Side-chain changes in a minibinder against odorant-binding protein 13

The target was odorant-binding protein 13 from Ditrysia.

Target sequence: MCWKQFLFIVFICGSHALSRQQLRKTGNIMKKSCMGKIKDVTEEQVAAATIGQFIEDKNVMCYLACIYQLSGLVKNGKFSYDAAIKQVDIMYPPDMKEAFKQSVTNCKGIADKYKDLCEVAFYITRCIYEDNPSNFVV

Starting minibinder sequence: QDEDEEEDELIAEAFKAMFEFMSARAADGDDGAAALKRLKRVLQELIEREEDEEVREFFEEILEEVQ

Modelled complex:
């Protein structure tokens, strides 16, 4: 009687990752919040970023910084590579983890080039996409 | 305006609590009870505030899944 529920619990405990659908829904919630905060960013600009077309506009950059802040990737006003690696490792679907972590690692050093968190978020995001465009397929 | 900032804080806290909960369970020796308690509280508050039915249903789905 309880074996199905036990197997369900064991299966969930062995799979601690968000599904691709859950990752998409989480992203949509953060998008809605950050577009409300960065009022001048447009739906077109945000949609372009999701398919790797990074328009160099301060509103797009600060929109991405807002996403990073909501996601807990900003510590003491600075982007944290360690937080990003841990978050991908813990929360991302198993088939995305290693490639995404590699791309974050390959983009190490970009945060040191910019003092502005908006620019850091923008150029790190662009680097992660350019390193492996499949990182943006959820 | 103040309501938007409160919702943003709740979203960030929910995400942080989810991360901490998932991290604790991945460690095998920690059931993540404190993080789970925070996650449930914040999700319930988000559900009460959220007017978008699809977003509210997603929060409800997560709340049910972690129980």
């Amino acid at each position: 009687m309880c074996w199905k529920q036990f197997l369900f619990i064991v299966f969930i405990c062995g799979s601690h990752a968000l599904s691709r659908q859950q990752l998409r829904k989480t992203g949509n919630i953060m998008k809605k919040s950050c577009m409300g905060k960065i009022k001048d960013v447009t739906e077109e600009q945000v949609a372009a970023a999701t398919i790797g077309q990074f328009i160099e506009d301060k509103n797009v950059m600060c929109y991405l910084a807002c996403i990073y802040q909501l996601s807990g990737l900003v510590k003491n006003g600075k982007f944290s590579y360690d937080a990003a690696i841990k978050q991908v490792d813990i929360m991302y679907p198993p088939d995305m983890k290693e490639a995404f972590k590699q791309s974050v690692t390959n983009c190490k050093g970009i945060a040191d080039k910019y003092k502005d968190l908006c620019e850091v978020a923008f150029y790190i995001t662009r680097c992660i996409y350019e390193d492996n465009p499949s990182n943006f397929v959820v | 305006q103040d309501e938007d900032e409160e919702e943003d804080e709740l979203i960030a806290e929910a995400f942080k609590a989810m991360f901490e909960f998932m991290s604790a369970r991945a460690a095998d020796g920690d059931d993540g009870a404190a993080a789970l308690k925070r996650l449930k509280r914040v999700l319930q508050e988000l559900i009460e505030r959220e007017e978008d039915e699809e977003v509210r249903e997603f929060f409800e789905e997560i709340l049910e899944e972690v129980q």

Every structure described here was computed, and each effect on binding was predicted from those modelled interfaces rather than measured.

The first candidate, A26S/D52W, was predicted to bind far more weakly than the starting design, which remained the current lead. Binder A26, in helix 1, had only grazed target H16 and I90, while the loop residue D52 had formed a salt bridge with target K32. The mutant could not be placed reliably on the target. Losing the charge pair may have mattered, but the two mutations could not be judged separately.

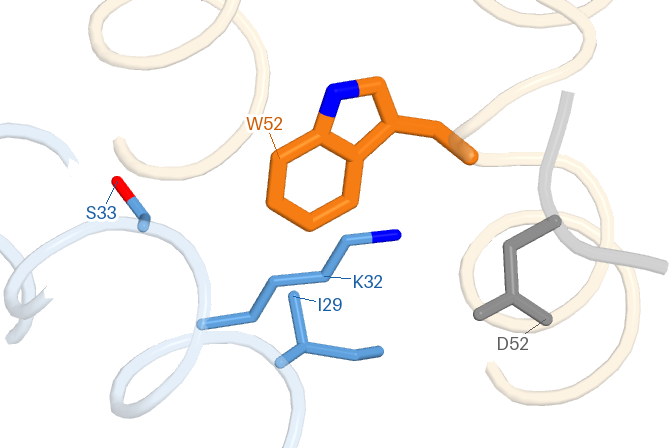
D52W near target I29, K32 and S33, with the variant overlaid on the earlier pose, the old side chain gray, the new one orange and target residues blue. The close-ups each come from a single predicted structure, whose polar contacts are dashed; only those that persist from model to model count as bonds in the text.

M22G/E61D was expected to reduce affinity sharply. In the current lead, M22 of helix 1 lay against target A17, L18 and M91, and E61 of helix 3 paired with target K25. Glycine removed a nonpolar side chain and may have loosened the helix, while aspartate kept the charge on a shorter arm. No dependable model of the complex emerged to test either idea.

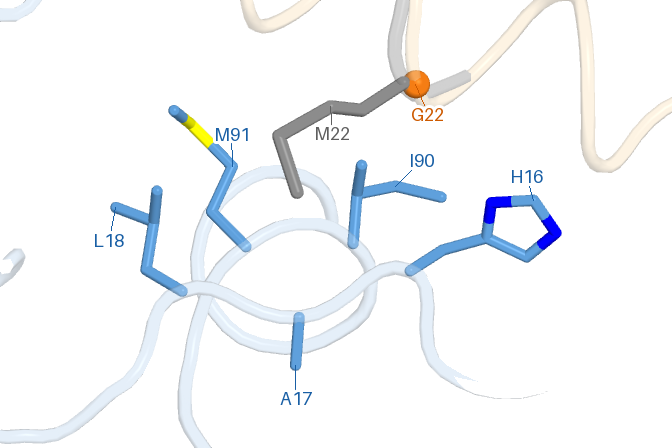
M22G, overlaid on the earlier pose, with target H16, A17, L18, I90 and M91.

With F15Y/F58H, binding was predicted to diminish greatly. Binder F15, in helix 1, had nestled among target T26, M30, S71, Q87 and M91, and tyrosine kept these neighbours while adding a hydrogen bond to Q87. In helix 3, H58 retained the phenylalanine's contacts with target K25 and I29 but lost Q22. Both rings became more polar, so the cost of shedding water may have outweighed the new bond.

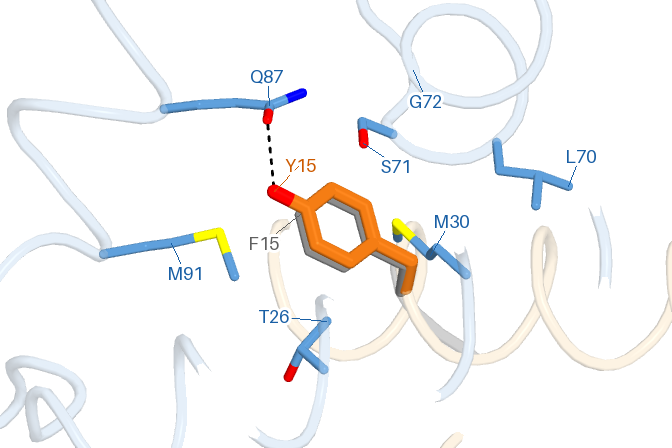
F15Y among target T26, M30, L70, S71, Q87 and M91.

The single mutation F58G was predicted to bind much more weakly. The ring had covered target Q22, K25 and I29, whereas glycine scarcely reached I29, and nearby binder V55 traded its contact with I29 for target K32. Position 58 appeared to need a substantial side chain, although glycine's flexibility may also have weakened helix 3.

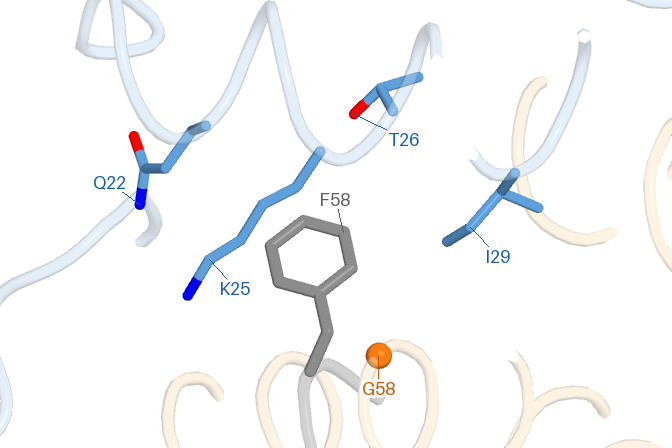
F58G opposite target Q22, K25, T26 and I29.

A large drop in affinity was expected for F15M/R25M, both in helix 1. Binder R25 had only brushed target C13 and H16, while F15 had been packed into the patch around target M30 and M91. Replacing that rigid ring with a flexible chain seemed the likelier cause, but neither mutation was tried alone, and the candidate's placement was uncertain.

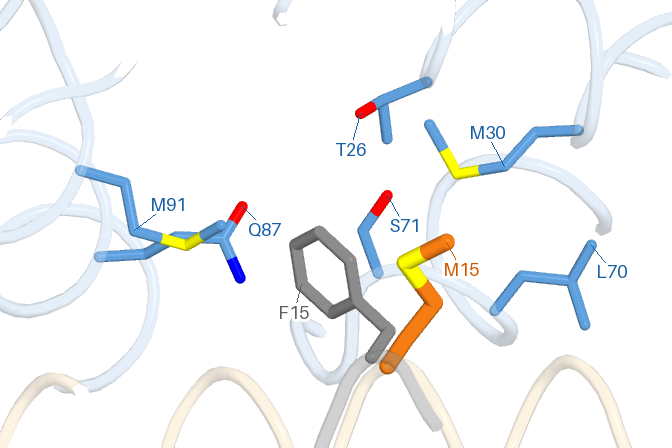
F15M with target T26, M30, L70, S71, Q87 and M91.

A26L/E65L was predicted to diminish binding severely. Leucine added bulk where binder A26 had lightly met target H16 and I90, and in helix 3 it removed the group through which E65 had hydrogen-bonded to target Q22. Without a trustworthy bound structure, crowding could not be distinguished from the loss of a polar contact.

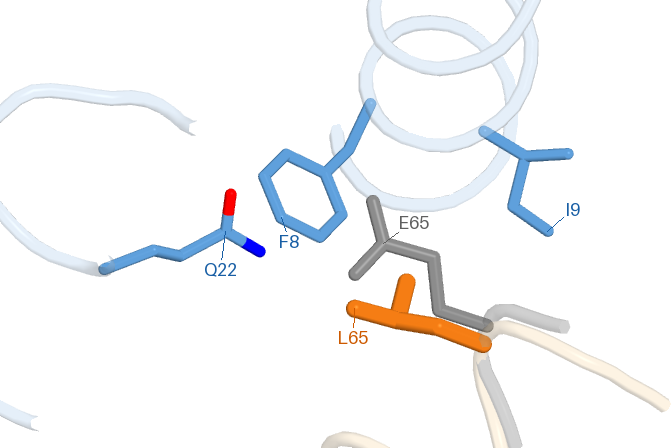
E65L beside target F8, I9 and Q22.

Enlarging a helix 1 ring through F19W was expected to reduce affinity greatly. Binder F19 had rested on target K86, Q87, I90 and M91, and the tryptophan version found no convincing bound arrangement. Since both residues are aromatic, the site probably selected for size and shape, with too little room for a double ring.

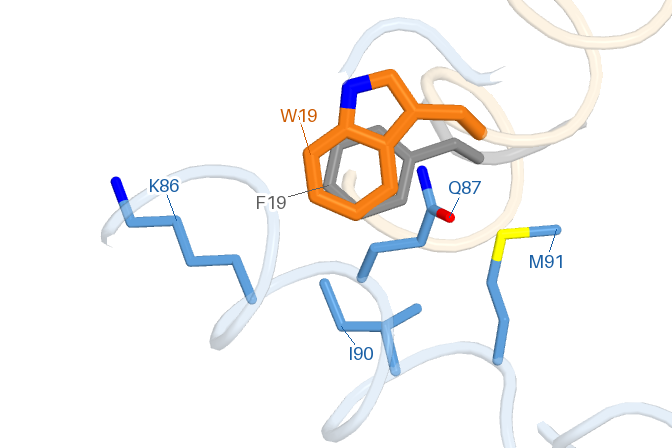
F19W against target K86, Q87, I90 and M91.

The loop candidate D52Y was predicted to bind far more weakly. Tyrosine gave up the salt bridge to target K32 and found no lasting partner. Elsewhere, binder F15 left target S71, Q87 and M91 for I29, binder S23 hydrogen-bonded to target K86, and binder F58 reached target T26. These distant changes suggested that the loop's charge pair helped position the whole binder.

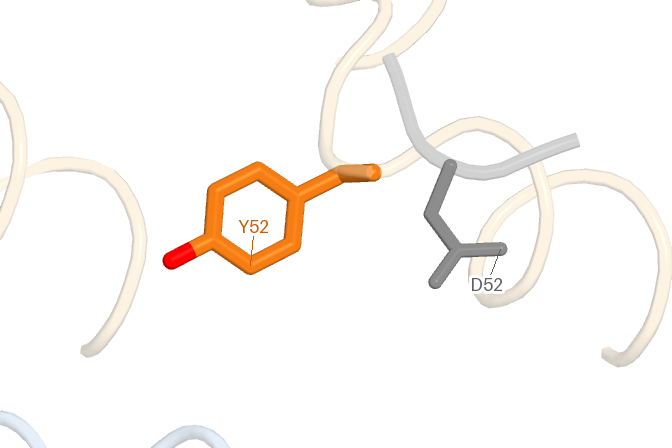
D52Y, with the old binder overlaid on the new pose and no target residue close enough to draw.

For I11M/S23I, both in helix 1, the prediction was much weaker binding. Binder I11 had packed against target I29, but methionine merely skimmed target S33. I23 settled onto target K86 and I90, where serine had hardly made contact. The binder shifted, and despite gains that included a salt bridge from its E54 to target K32, its D8, A12 and F15 lost target S33, L70 and S71, respectively. The new packing apparently did not repay the disturbance.

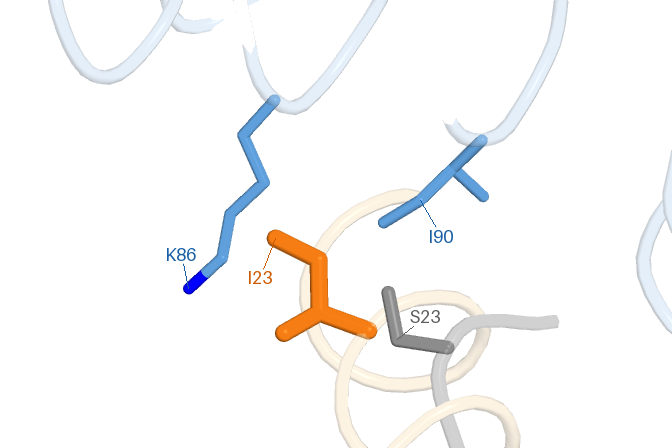
S23I next to target K86 and I90.

I62H, in helix 3, was expected to reduce affinity steeply. Binder I62 had made only glancing contact with target Q22, and the mutant had no reliable pose, so the contacts did not explain the result. The isoleucine may have supported the binder's own fold.

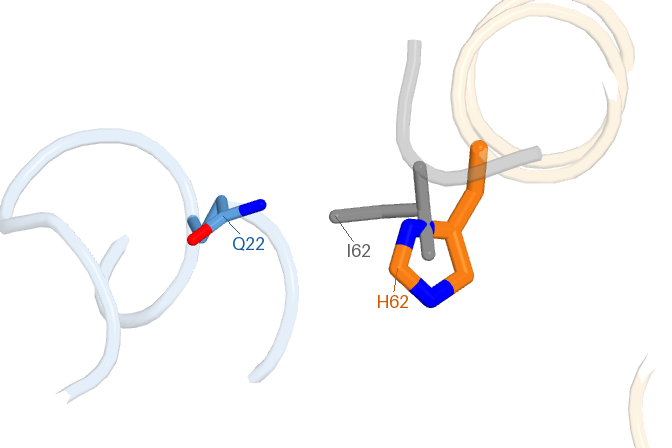
I62H near target Q22.

The helix 3 pair F58Y/F59V was predicted to diminish binding greatly. Y58 kept target K25 and I29 and exchanged Q22 for N28, to which it hydrogen-bonded. V59 still touched target I29, as phenylalanine had, and binder V55 gained target K32. Little here accounted for so large a loss, though the smaller valine might have left a gap within the binder.

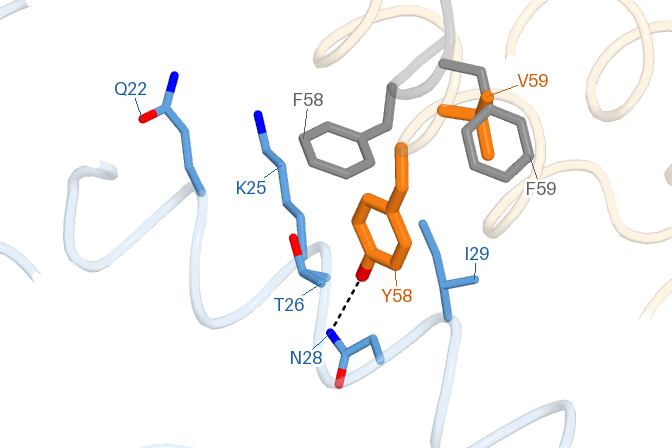
F58Y/F59V with target Q22, K25, T26, N28 and I29.

D8F, early in helix 1, was predicted to bind more tightly. Aspartate had hydrogen-bonded to target S33, whereas phenylalanine lay against target K37, C66 and L70. Binder E5 also gained a salt bridge to K37, and binder I11 reached L70. The ring probably suited a nonpolar patch formed by cysteine, leucine and the hydrocarbon stem of lysine. This candidate became the current lead.

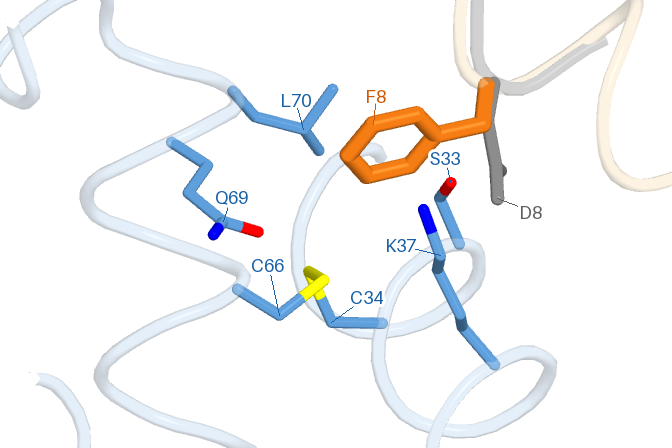
D8F among target S33, C34, K37, C66, Q69 and L70.

Added to the D8F design, V55I left predicted affinity essentially unchanged and was not kept. Valine in helix 3 had touched target I29, and isoleucine extended that contact to target K32. The site seemed to accept either branched side chain, with little to gain from the extra carbon.

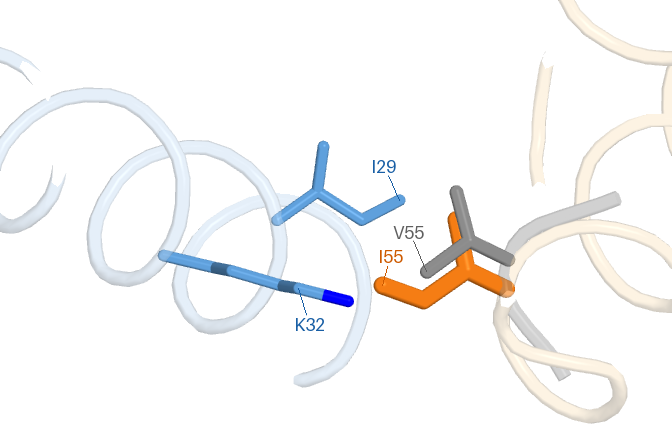
V55I beside target I29 and K32.

A12F was expected to bind about as tightly as the current lead, which stayed in place. The helix 1 alanine had by now only a light contact with target L70, while phenylalanine covered both Q69 and L70. Binder E54 and F58 gained target K32 and T26, respectively, but binder F15 moved from target S71, Q87 and M91 to I29. The gains and losses may have cancelled.

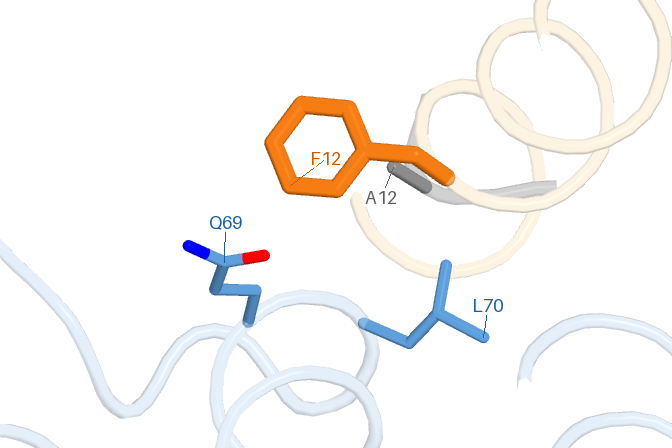
A12F against target Q69 and L70.

E5Y/E61D was predicted to reduce affinity. Binder E5 in helix 1 and E61 in helix 3 had formed salt bridges with target K37 and K25, respectively, and neither replacement held a steady contact. Binder F58 also lost target Q22. Tyrosine lacked the charge and aspartate apparently lacked the reach, though their shares of the loss were unresolved.

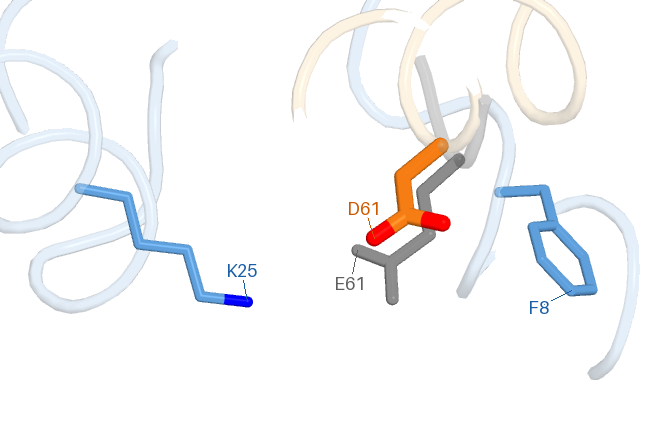
E61D with target F8 and K25.

Weaker binding was predicted for F8Q/E50W. Glutamine kept the ring's contact with target K37 but not C66 or L70, and tryptophan in the loop made no stable contact in place of E50's salt bridge to target K32. The binder shifted, its E5 parting from K37 and its I11 moving from L70 to target S33. This was consistent with a need for nonpolar packing at position 8, although the lost charge could also have contributed.

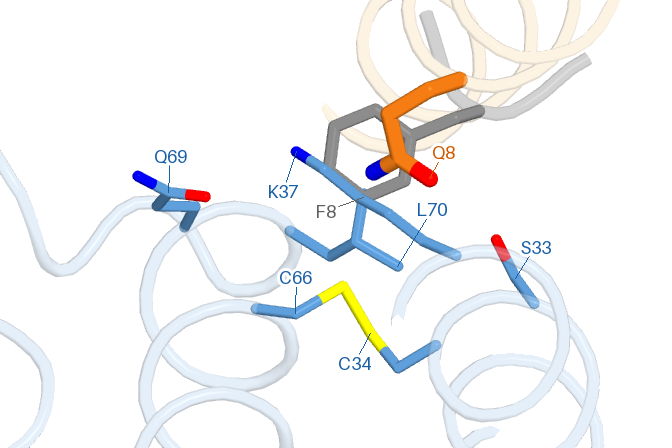
F8Q near target S33, C34, K37, C66, Q69 and L70.

M18R/F58Y was expected to enhance affinity and became the current lead. Binder M18, in helix 1, had packed against target M91, whereas arginine only brushed target L18, Q22, T26 and M91. Y58 gave up Q22, kept target K25 and I29, and both packed against and hydrogen-bonded to T26. Binder E54 gained a salt bridge to target K32, binder F15 exchanged target S71 and Q87 for L70, and binder I11 left I29. Tyrosine may have helped by adding a polar tip while preserving the ring, but neither mutation could be credited alone. F58Y had also been part of a large predicted loss alongside F59V, so either the valine was responsible there or tyrosine's value depended on its surroundings.

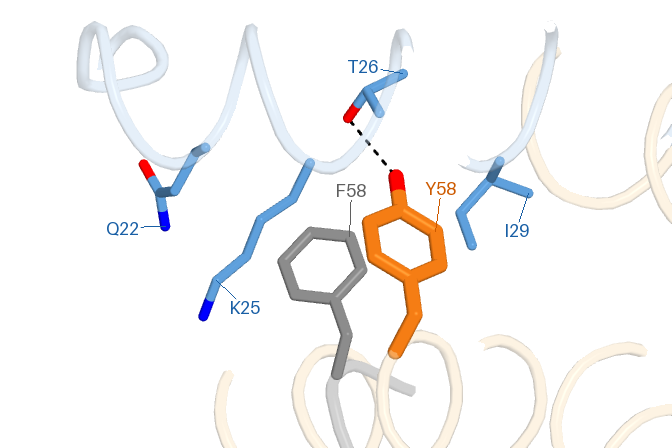
F58Y opposite target Q22, K25, T26 and I29.

The best design overall carried D8F/M18R/F58Y. It was predicted to bind far more tightly than the starting design, and its interface was modelled with confidence.

Final sequence: QDEDEEEFELIAEAFKARFEFMSARAADGDDGAAALKRLKRVLQELIEREEDEEVREYFEEILEEVQ

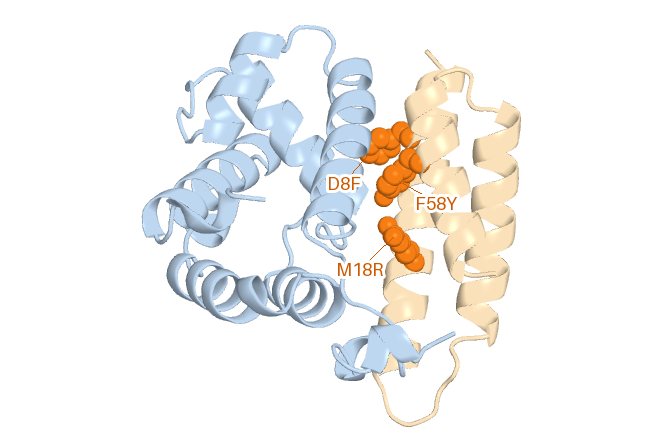
The whole final complex, with the target pale blue, the binder pale orange and the side chains changed by D8F/M18R/F58Y as orange spheres.

For this target, the predictions favored a nonpolar face along binder helix 1: F8 against target K37, C66 and L70, F15 against target T26, M30 and L70, F19 against target K86, Q87, I90 and M91, and M22 against target A17, L18 and M91. Binder I11 and A12 added cover over target L70. On helix 3, they favored a phenylalanine or tyrosine ring at position 58 over target K25 and I29, flanked by F59 and a branched nonpolar residue at 55. Acidic binder residues met the target's lysines, with E5 at K37, D52 and E54 at K32, and E61 at K25.

Single mutations argued against tryptophan at binder position 19, tyrosine in place of the acid at 52, glycine at 58 and histidine at 62. Paired mutations counselled, less firmly, against replacing F15, shrinking M22 or F59, or shortening E61. Extra bulk at 12 or 55 brought no predicted benefit, and a new contact or hydrogen bond was not by itself a sign of tighter predicted binding.